Designing a minibinder for a bacterial DNA repair methyltransferase

How does a small protein grip a surface that mixes charged side chains, greasy patches and exposed backbone? Burying a greasy group is usually favorable, but a polar group stripped of its water needs a new partner. That is the problem posed by this arginine-rich site on a bacterial methylated-DNA--protein-cysteine methyltransferase.

The target sequence is: MTTQILVSRFPSPVGPLSLATVDDQLVHLDFDDNEERMHMLQKRRFRQPEWREQPNSAPGTIIEWLDAYFSGVIKPLPWKDIRLTGTEFQQQVWQGLTGIPAGEHRSYSALANTLGNPKAVRAVARANALNPIAILIPCHRVIGANGTLTGYAGGLERKAWLLDHESRNLKRV

Our starting binder, 77 residues long, is: MDELYRAFRRYYPRAERLFDRIRRRLGGYTREEAIEALALDFVAKNPELFDDDSVDEPTYEELERRVDAFLERKLSQ

Predicted starting complex, target first:
């Protein structure tokens, strides 16, 4: 059977975001210059995917989360409206990323240690780079051991912006 | 990742302008840190080569042409 993947846009300070939704669950969030990346990551996760531009197709809770985030408020993730596509290991890494508080960062080795697999630093870095849901799954919060920003699918400028936003603009809860 | 880092080191003279861009924008990057940043950006932009569904990482020979093309695209930006 054909899987409908609905794409909508969200304007943001880091440029338009592309949101991909399947069965009312967010499966991908990327920057608008990464459409090819989004298609390549998701096309083998779904049977006969058909991509369709559909305004307002993203779950309302995701839109509310993003609005809050860019205004400086971190809400709990609406997990029921998120569908992680990937291997069990990838999902463990991505879920582990959500344990890094906004305004903080971790090294790849620290993340690997937290996941109980300290020898898997390279595999953790690879899974981090393949994160399908930017911002909500905070792969931007993992940096080099000596404090340097490392690669980011959205580019180092967006990574720096997100980290600065989280460090300077968060409102007290 | 070893073969990917090897490919980027091979092409470092061509990547030097990107390295200088990284240093000017973000400050404090060493050559090795810039190579790491570019390599992980490559992984993020070429997910079909690095998805965990693949048991083996690509060989240096498989990566060489793709790394060259990736650097050309980045330099044109």

Every complex here is a computed model, and every outcome a prediction rather than a measurement. Each design makes several replacements in the running best binder and is compared with it, and its replacements carry forward only if it does better.

Is there any binding benefit from A37→K, L40→I and V43→E? None; they are a predicted liability. The original residues, all in the binder's second helix, rest against the target: A37 on T150, L40 on Y108 and A125, V43 on A129 and L130. Charges may suit these close contacts poorly, though the variant has no reliable pose to confirm it.

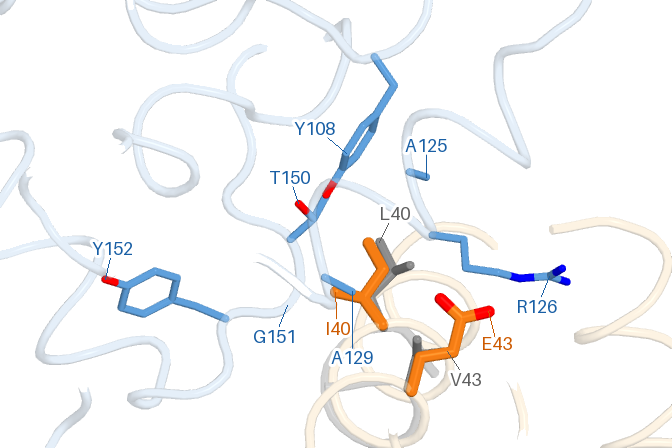
L40→I and V43→E near target Y108, A125 and A129, with old side chains gray, new ones orange and target residues blue. The close-ups each come from a single predicted structure, whose polar contacts are dashed; the description keeps to bonds found in a majority of the models.

Do D2→L, L40→V and E57→N make a weaker binder? Yes, a weaker one is predicted. Binder loop residues D2 and E57 form salt bridges with target R122 and R126, respectively. Both charges disappear, and valine has less reach toward target Y108. Either loss might matter, but the new contacts are uncertain.

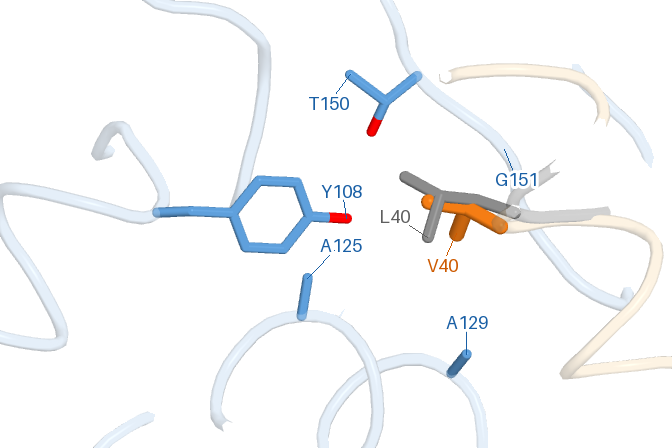
L40→V beside target Y108, A125 and T150.

Do A44→S, D52→P and E57→R affect binding? They seem to: modelled binding weakens. Binder A44 nestles against target A129 and A153, while loop acids D52 and E57 both pair with target R126. No clear pose emerges, but removing both acids and adding an arginine plausibly turns attraction into repulsion.

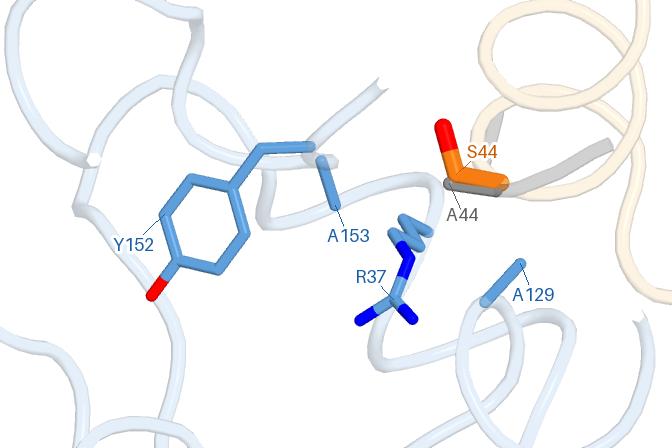
A44→S among target R37, A129 and A153.

Is anything gained from L26→I, F50→L and D53→E? Nothing; the prediction is a loss. Binder L26, in the first helix, meets target L149; F50, in the third, lies against target R126; D53 only grazes target T87. An aromatic ring may suit that arginine better than leucine does, although the variant cannot be placed with confidence.

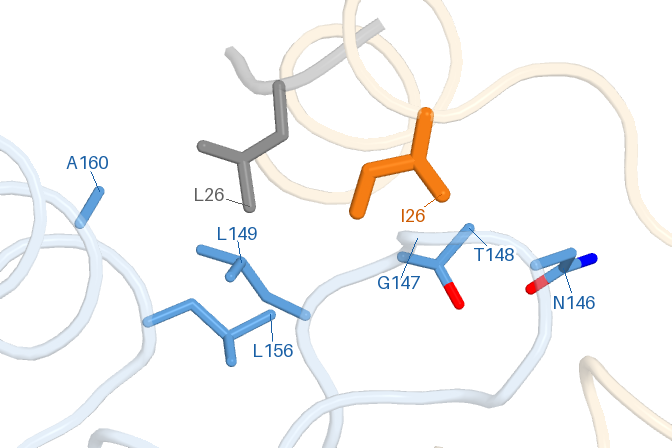
L26→I near target L149 and L156, with the variant laid onto the earlier pose.

Might E36→D, F50→M and D52→E weaken the binder? Yes, according to the prediction. Binder E36 brushes target T150, and F50 and D52 both engage target R126. Every charge is preserved, so altered reach or the missing ring may be responsible, with no dependable pose to decide between them.

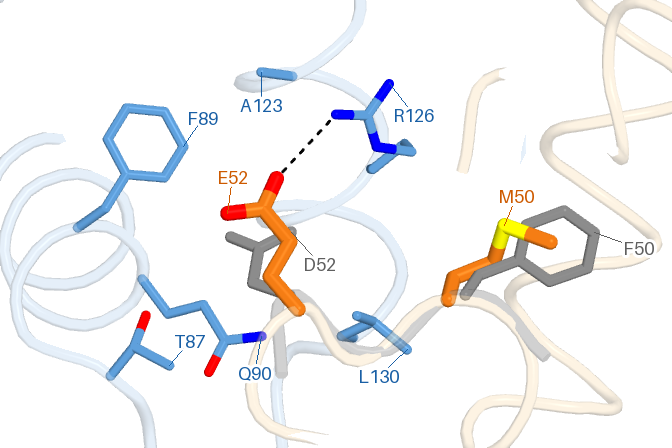
D52→E and F50→M around target T87, Q90 and R126.

Does binding change with D2→F, A44→Q and F50→W? Apparently so: it is predicted to weaken. The acid that pairs with target R122 goes, and larger side chains arrive where the binder meets target A129, A153 and R126. Crowding is a reasonable guess, though the new arrangement is unresolved.

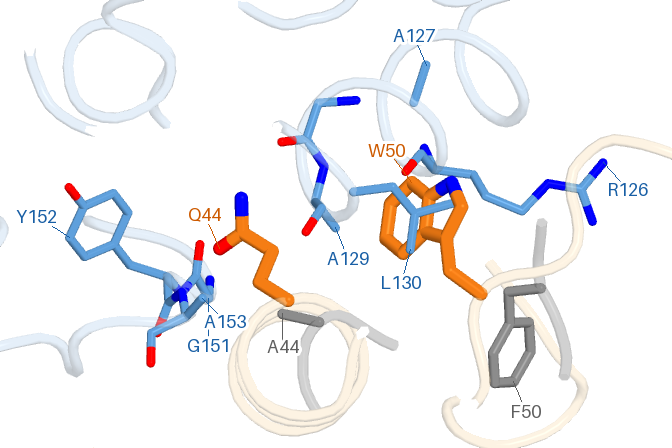
A44→Q and F50→W near target R126, A129 and A153, with the variant overlaid on the earlier pose.

Any benefit from A37→S, E48→L and D53→N? No predicted benefit, and no harm. Binder S37 keeps its contact with target T150 and adds hydrogen bonds to the G151 backbone. L48 reaches target R44 as well as M40, N53 remains peripheral, and binder D52 gains a hydrogen bond to target T87. The added contacts do not explain the tie, and the starting design remains the running best.

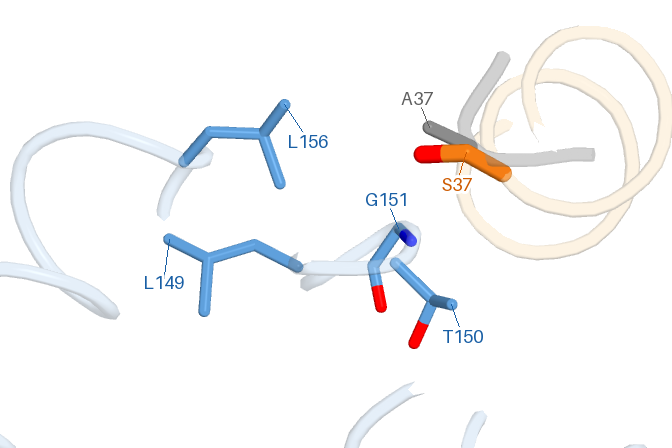
A37→S beside target T150 and G151.

Would E33→M, P47→G and D53→A give a weaker binder? Yes, the model says weaker. Binder E33 hydrogen-bonds to target N146, and P47, in the third helix, fits against target R37, M40 and L41. Methionine is a poor hydrogen-bond partner and glycine loosens a helix, which could be why no convincing pose appears.

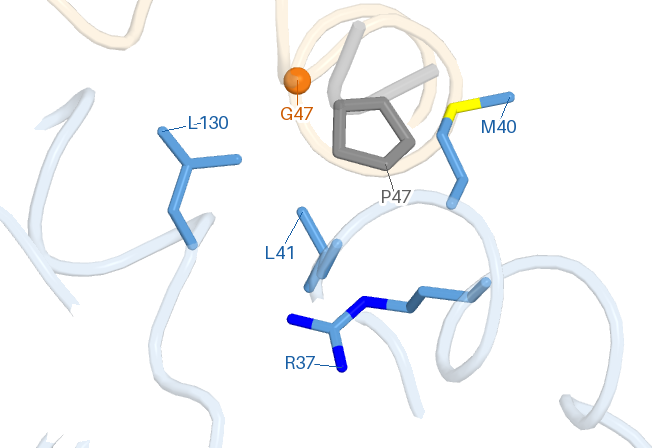
P47→G facing target R37, M40 and L41.

Do R25→Y, K45→P and P47→A make a difference? They seem to: computed binding weakens. Tyrosine cannot reproduce binder R25's salt bridge to target E157, and alanine offers target M40 less surface. Proline may also distort the second helix where K45 bonds to the backbone of target A153. The resulting geometry is uncertain.

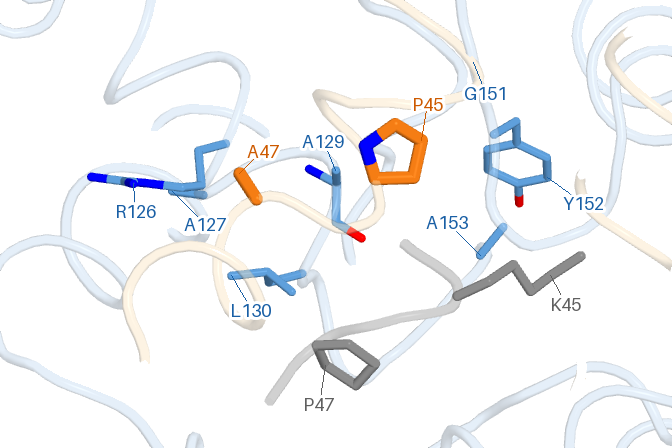
P47→A and K45→P with target A129, L130 and A153, the variant laid onto the earlier pose.

Does binding profit from D2→E, D51→A and R66→Q? No, it is expected to suffer. Binder position 2 stays acidic, and R66 has no lasting target contact. Suspicion therefore falls on losing D51's salt bridge to target R45 and hydrogen bond to Q90, though neither a reliable pose nor a lone replacement tests this.

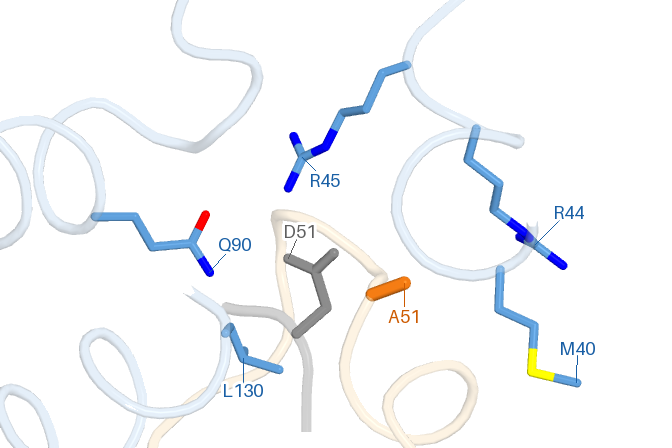
D51→A near target R45 and Q90.

Is the binder weaker with R25→A, F50→L and D53→H? Yes, it is predicted to be. It gives up the charge that meets target E157 and the ring against target R126, and it finds no trustworthy pose. Leucine, methionine and tryptophan at binder position 50 all appear in losing designs, but always alongside other replacements.

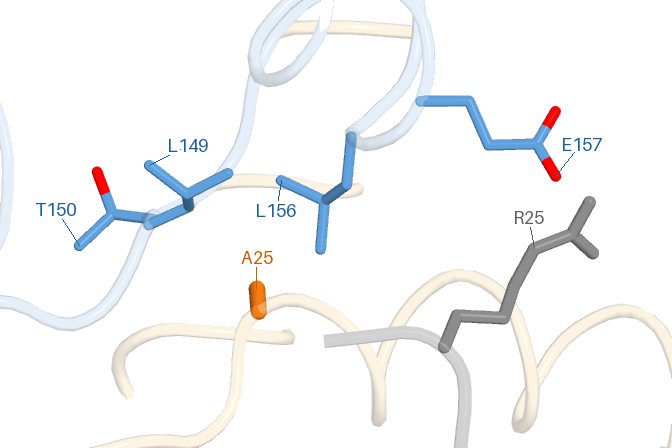
R25→A near target L156 and E157, with the variant superimposed on the earlier pose.

Do R25→F, P47→H and E57→Q alter binding? It appears so: predicted binding falls. The binder loses its charged partners for target E157 and R126, and histidine replaces the compact proline beside target M40 and L41. Lost salt bridges could account for this, though the new contacts cannot be read.

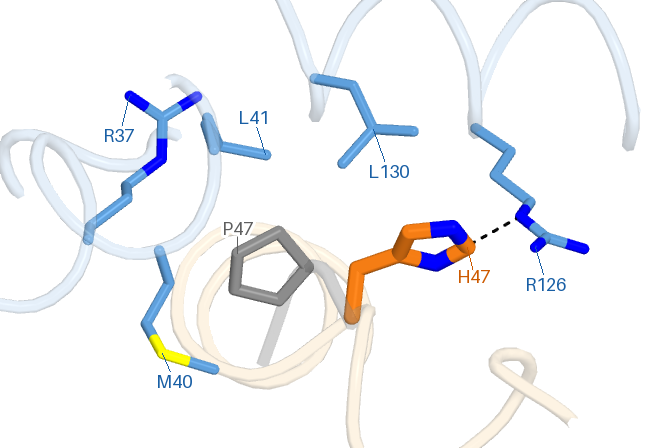
P47→H among target R37, M40 and L41.

Any advantage in E33→D, P47→I and E48→T? None; the model counts them a liability. The acid facing target N146 shortens, and both third-helix residues touching target M40 become branched near the backbone. Helices tend to disfavor such branching, a possible explanation in the absence of a settled pose.

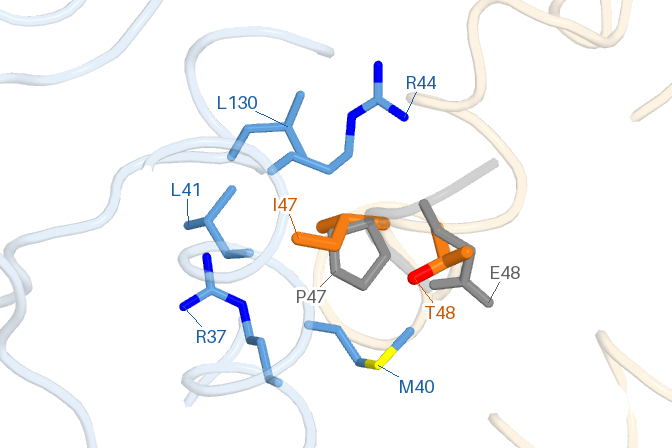
P47→I and E48→T beside target M40, L41 and R44.

Do E33→D, K45→M and D53→E leave us with a weaker binder? Not weaker; predicted stronger, in fact. Binder M45, in the second helix, trades lysine's contacts with target A153 for contacts with N34 and R37. Removing a positive charge near that arginine may help. D33 loses the hydrogen bond to target N146, and E53 still only skims target T87. All three replacements enter the running best, their separate effects unknown.

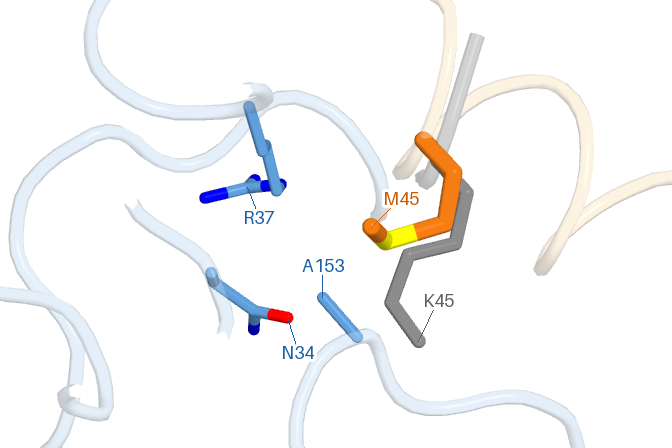
K45→M near target N34, R37 and A153.

Is there a benefit from L26→I, Y29→H and A44→F? None; they are a computed setback. Binder L26 now leans on target L149 and L156, and loop residue Y29 lightly touches target T148. Phenylalanine may be too large for alanine's place against target A129 and A153, though the variant's placement is doubtful.

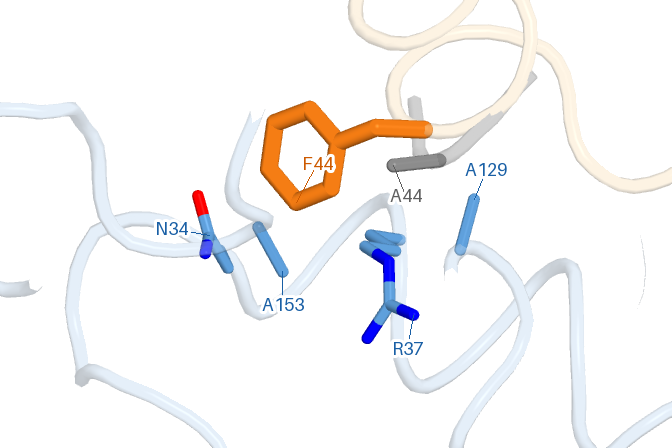
A44→F among target R37, A129 and A153.

Any gain from A44→N, M45→K and E48→D? None; the predicted loss is large. Lysine returns beside target R37, binder position 44 grows and turns polar, and the side chain against target M40 shortens. Repulsion and crowding may combine, but there is no firm pose to inspect.

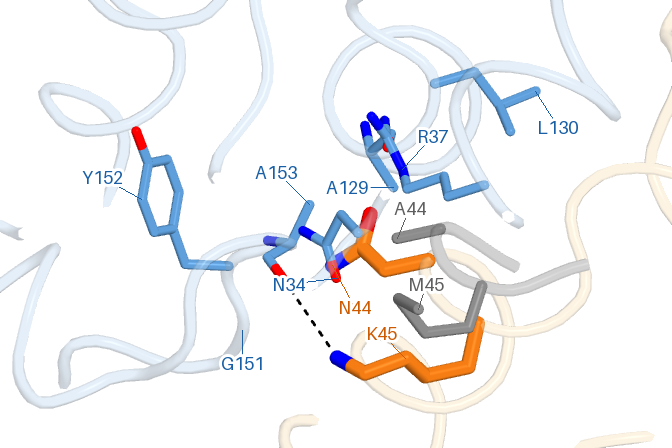
A44→N and M45→K near target N34, R37 and A153.

Might D56→A, Y60→D and R66→Q weaken binding? No, they are predicted to strengthen it. In the binder's fourth helix, Y60 has no steady target partner, whereas D60 forms salt bridges with target R122 and R126. That is the likeliest cause, since positions 56 and 66 make no lasting contact before or after, but the interface also shifts. Binder R14 gains hydrogen bonds to the backbone of target Y152 and A153, and L18 meets target L156, while D2 and Y5 leave target R122 and L26 leaves target L149. This design becomes the running best.

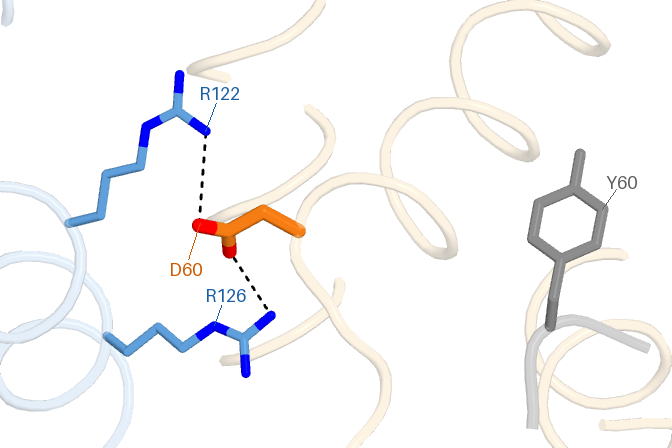
Y60→D beside target R122 and R126, with the old binder laid onto the new pose.

Do L18→E, R21→V and R23→Q affect binding? They seem to: predicted binding improves greatly. All lie in the binder's first helix. E18 exchanges leucine's greasy contact with target L156 for a hydrogen bond to its backbone, and rests against target G155. V21 still touches target E157, whose salt bridge passes from binder R21 to R25, while Q23 stays out of steady contact. Binder I22 and L26 settle against target L156 and L149, although P47 loses touch with target R37. Perhaps the whole helix seats better. All three replacements are kept.

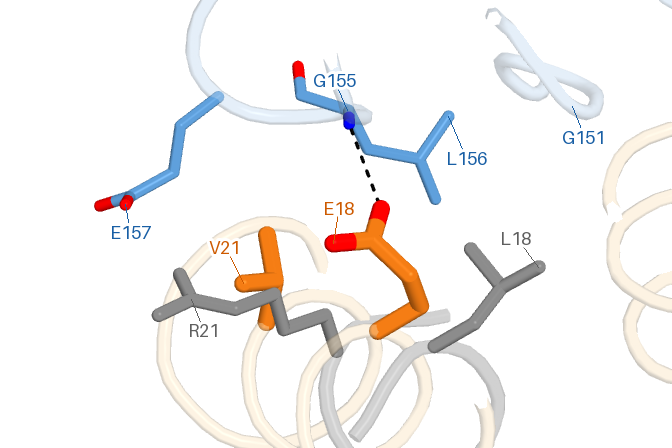
R21→V and L18→E near target G155, L156 and E157.

That design is the overall best, predicted to bind far better than the start and modelled with a confident interface. It carries L18→E, R21→V, R23→Q, E33→D, K45→M, D53→E, D56→A, Y60→D and R66→Q.

Its sequence is: MDELYRAFRRYYPRAEREFDVIQRRLGGYTREDAIEALALDFVAMNPELFDDESVAEPTDEELERQVDAFLERKLSQ

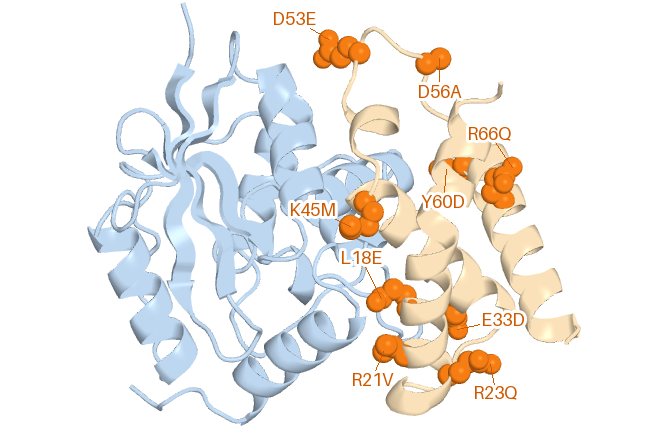
The final complex, with the target pale blue, the binder pale orange and side chains that differ from the start as orange spheres.

So what does this target want? The predictions favor acids facing its arginines: binder D51 at R45, D52 at R44, E57 at R126, and D60 at both R122 and R126. Binder R25 supplies the opposite charge for target E157. They also favor hydrogen-bond partners for exposed target backbone, provided by binder R14, E18 and Y29.

Between these polar anchors, the favored binder is nonpolar and closely fitted: I22 and L26 against the target's leucines, small A37 and A44 with larger L40, V43 and M45 along the second helix, then P47 and F50 in the third. Because replacements always come in groups, each preference remains an inference. With that caution, the predictions argue against enlarging position 44, restoring lysine at 45, replacing P47 or F50, or removing the charges at 25, 51 and 57.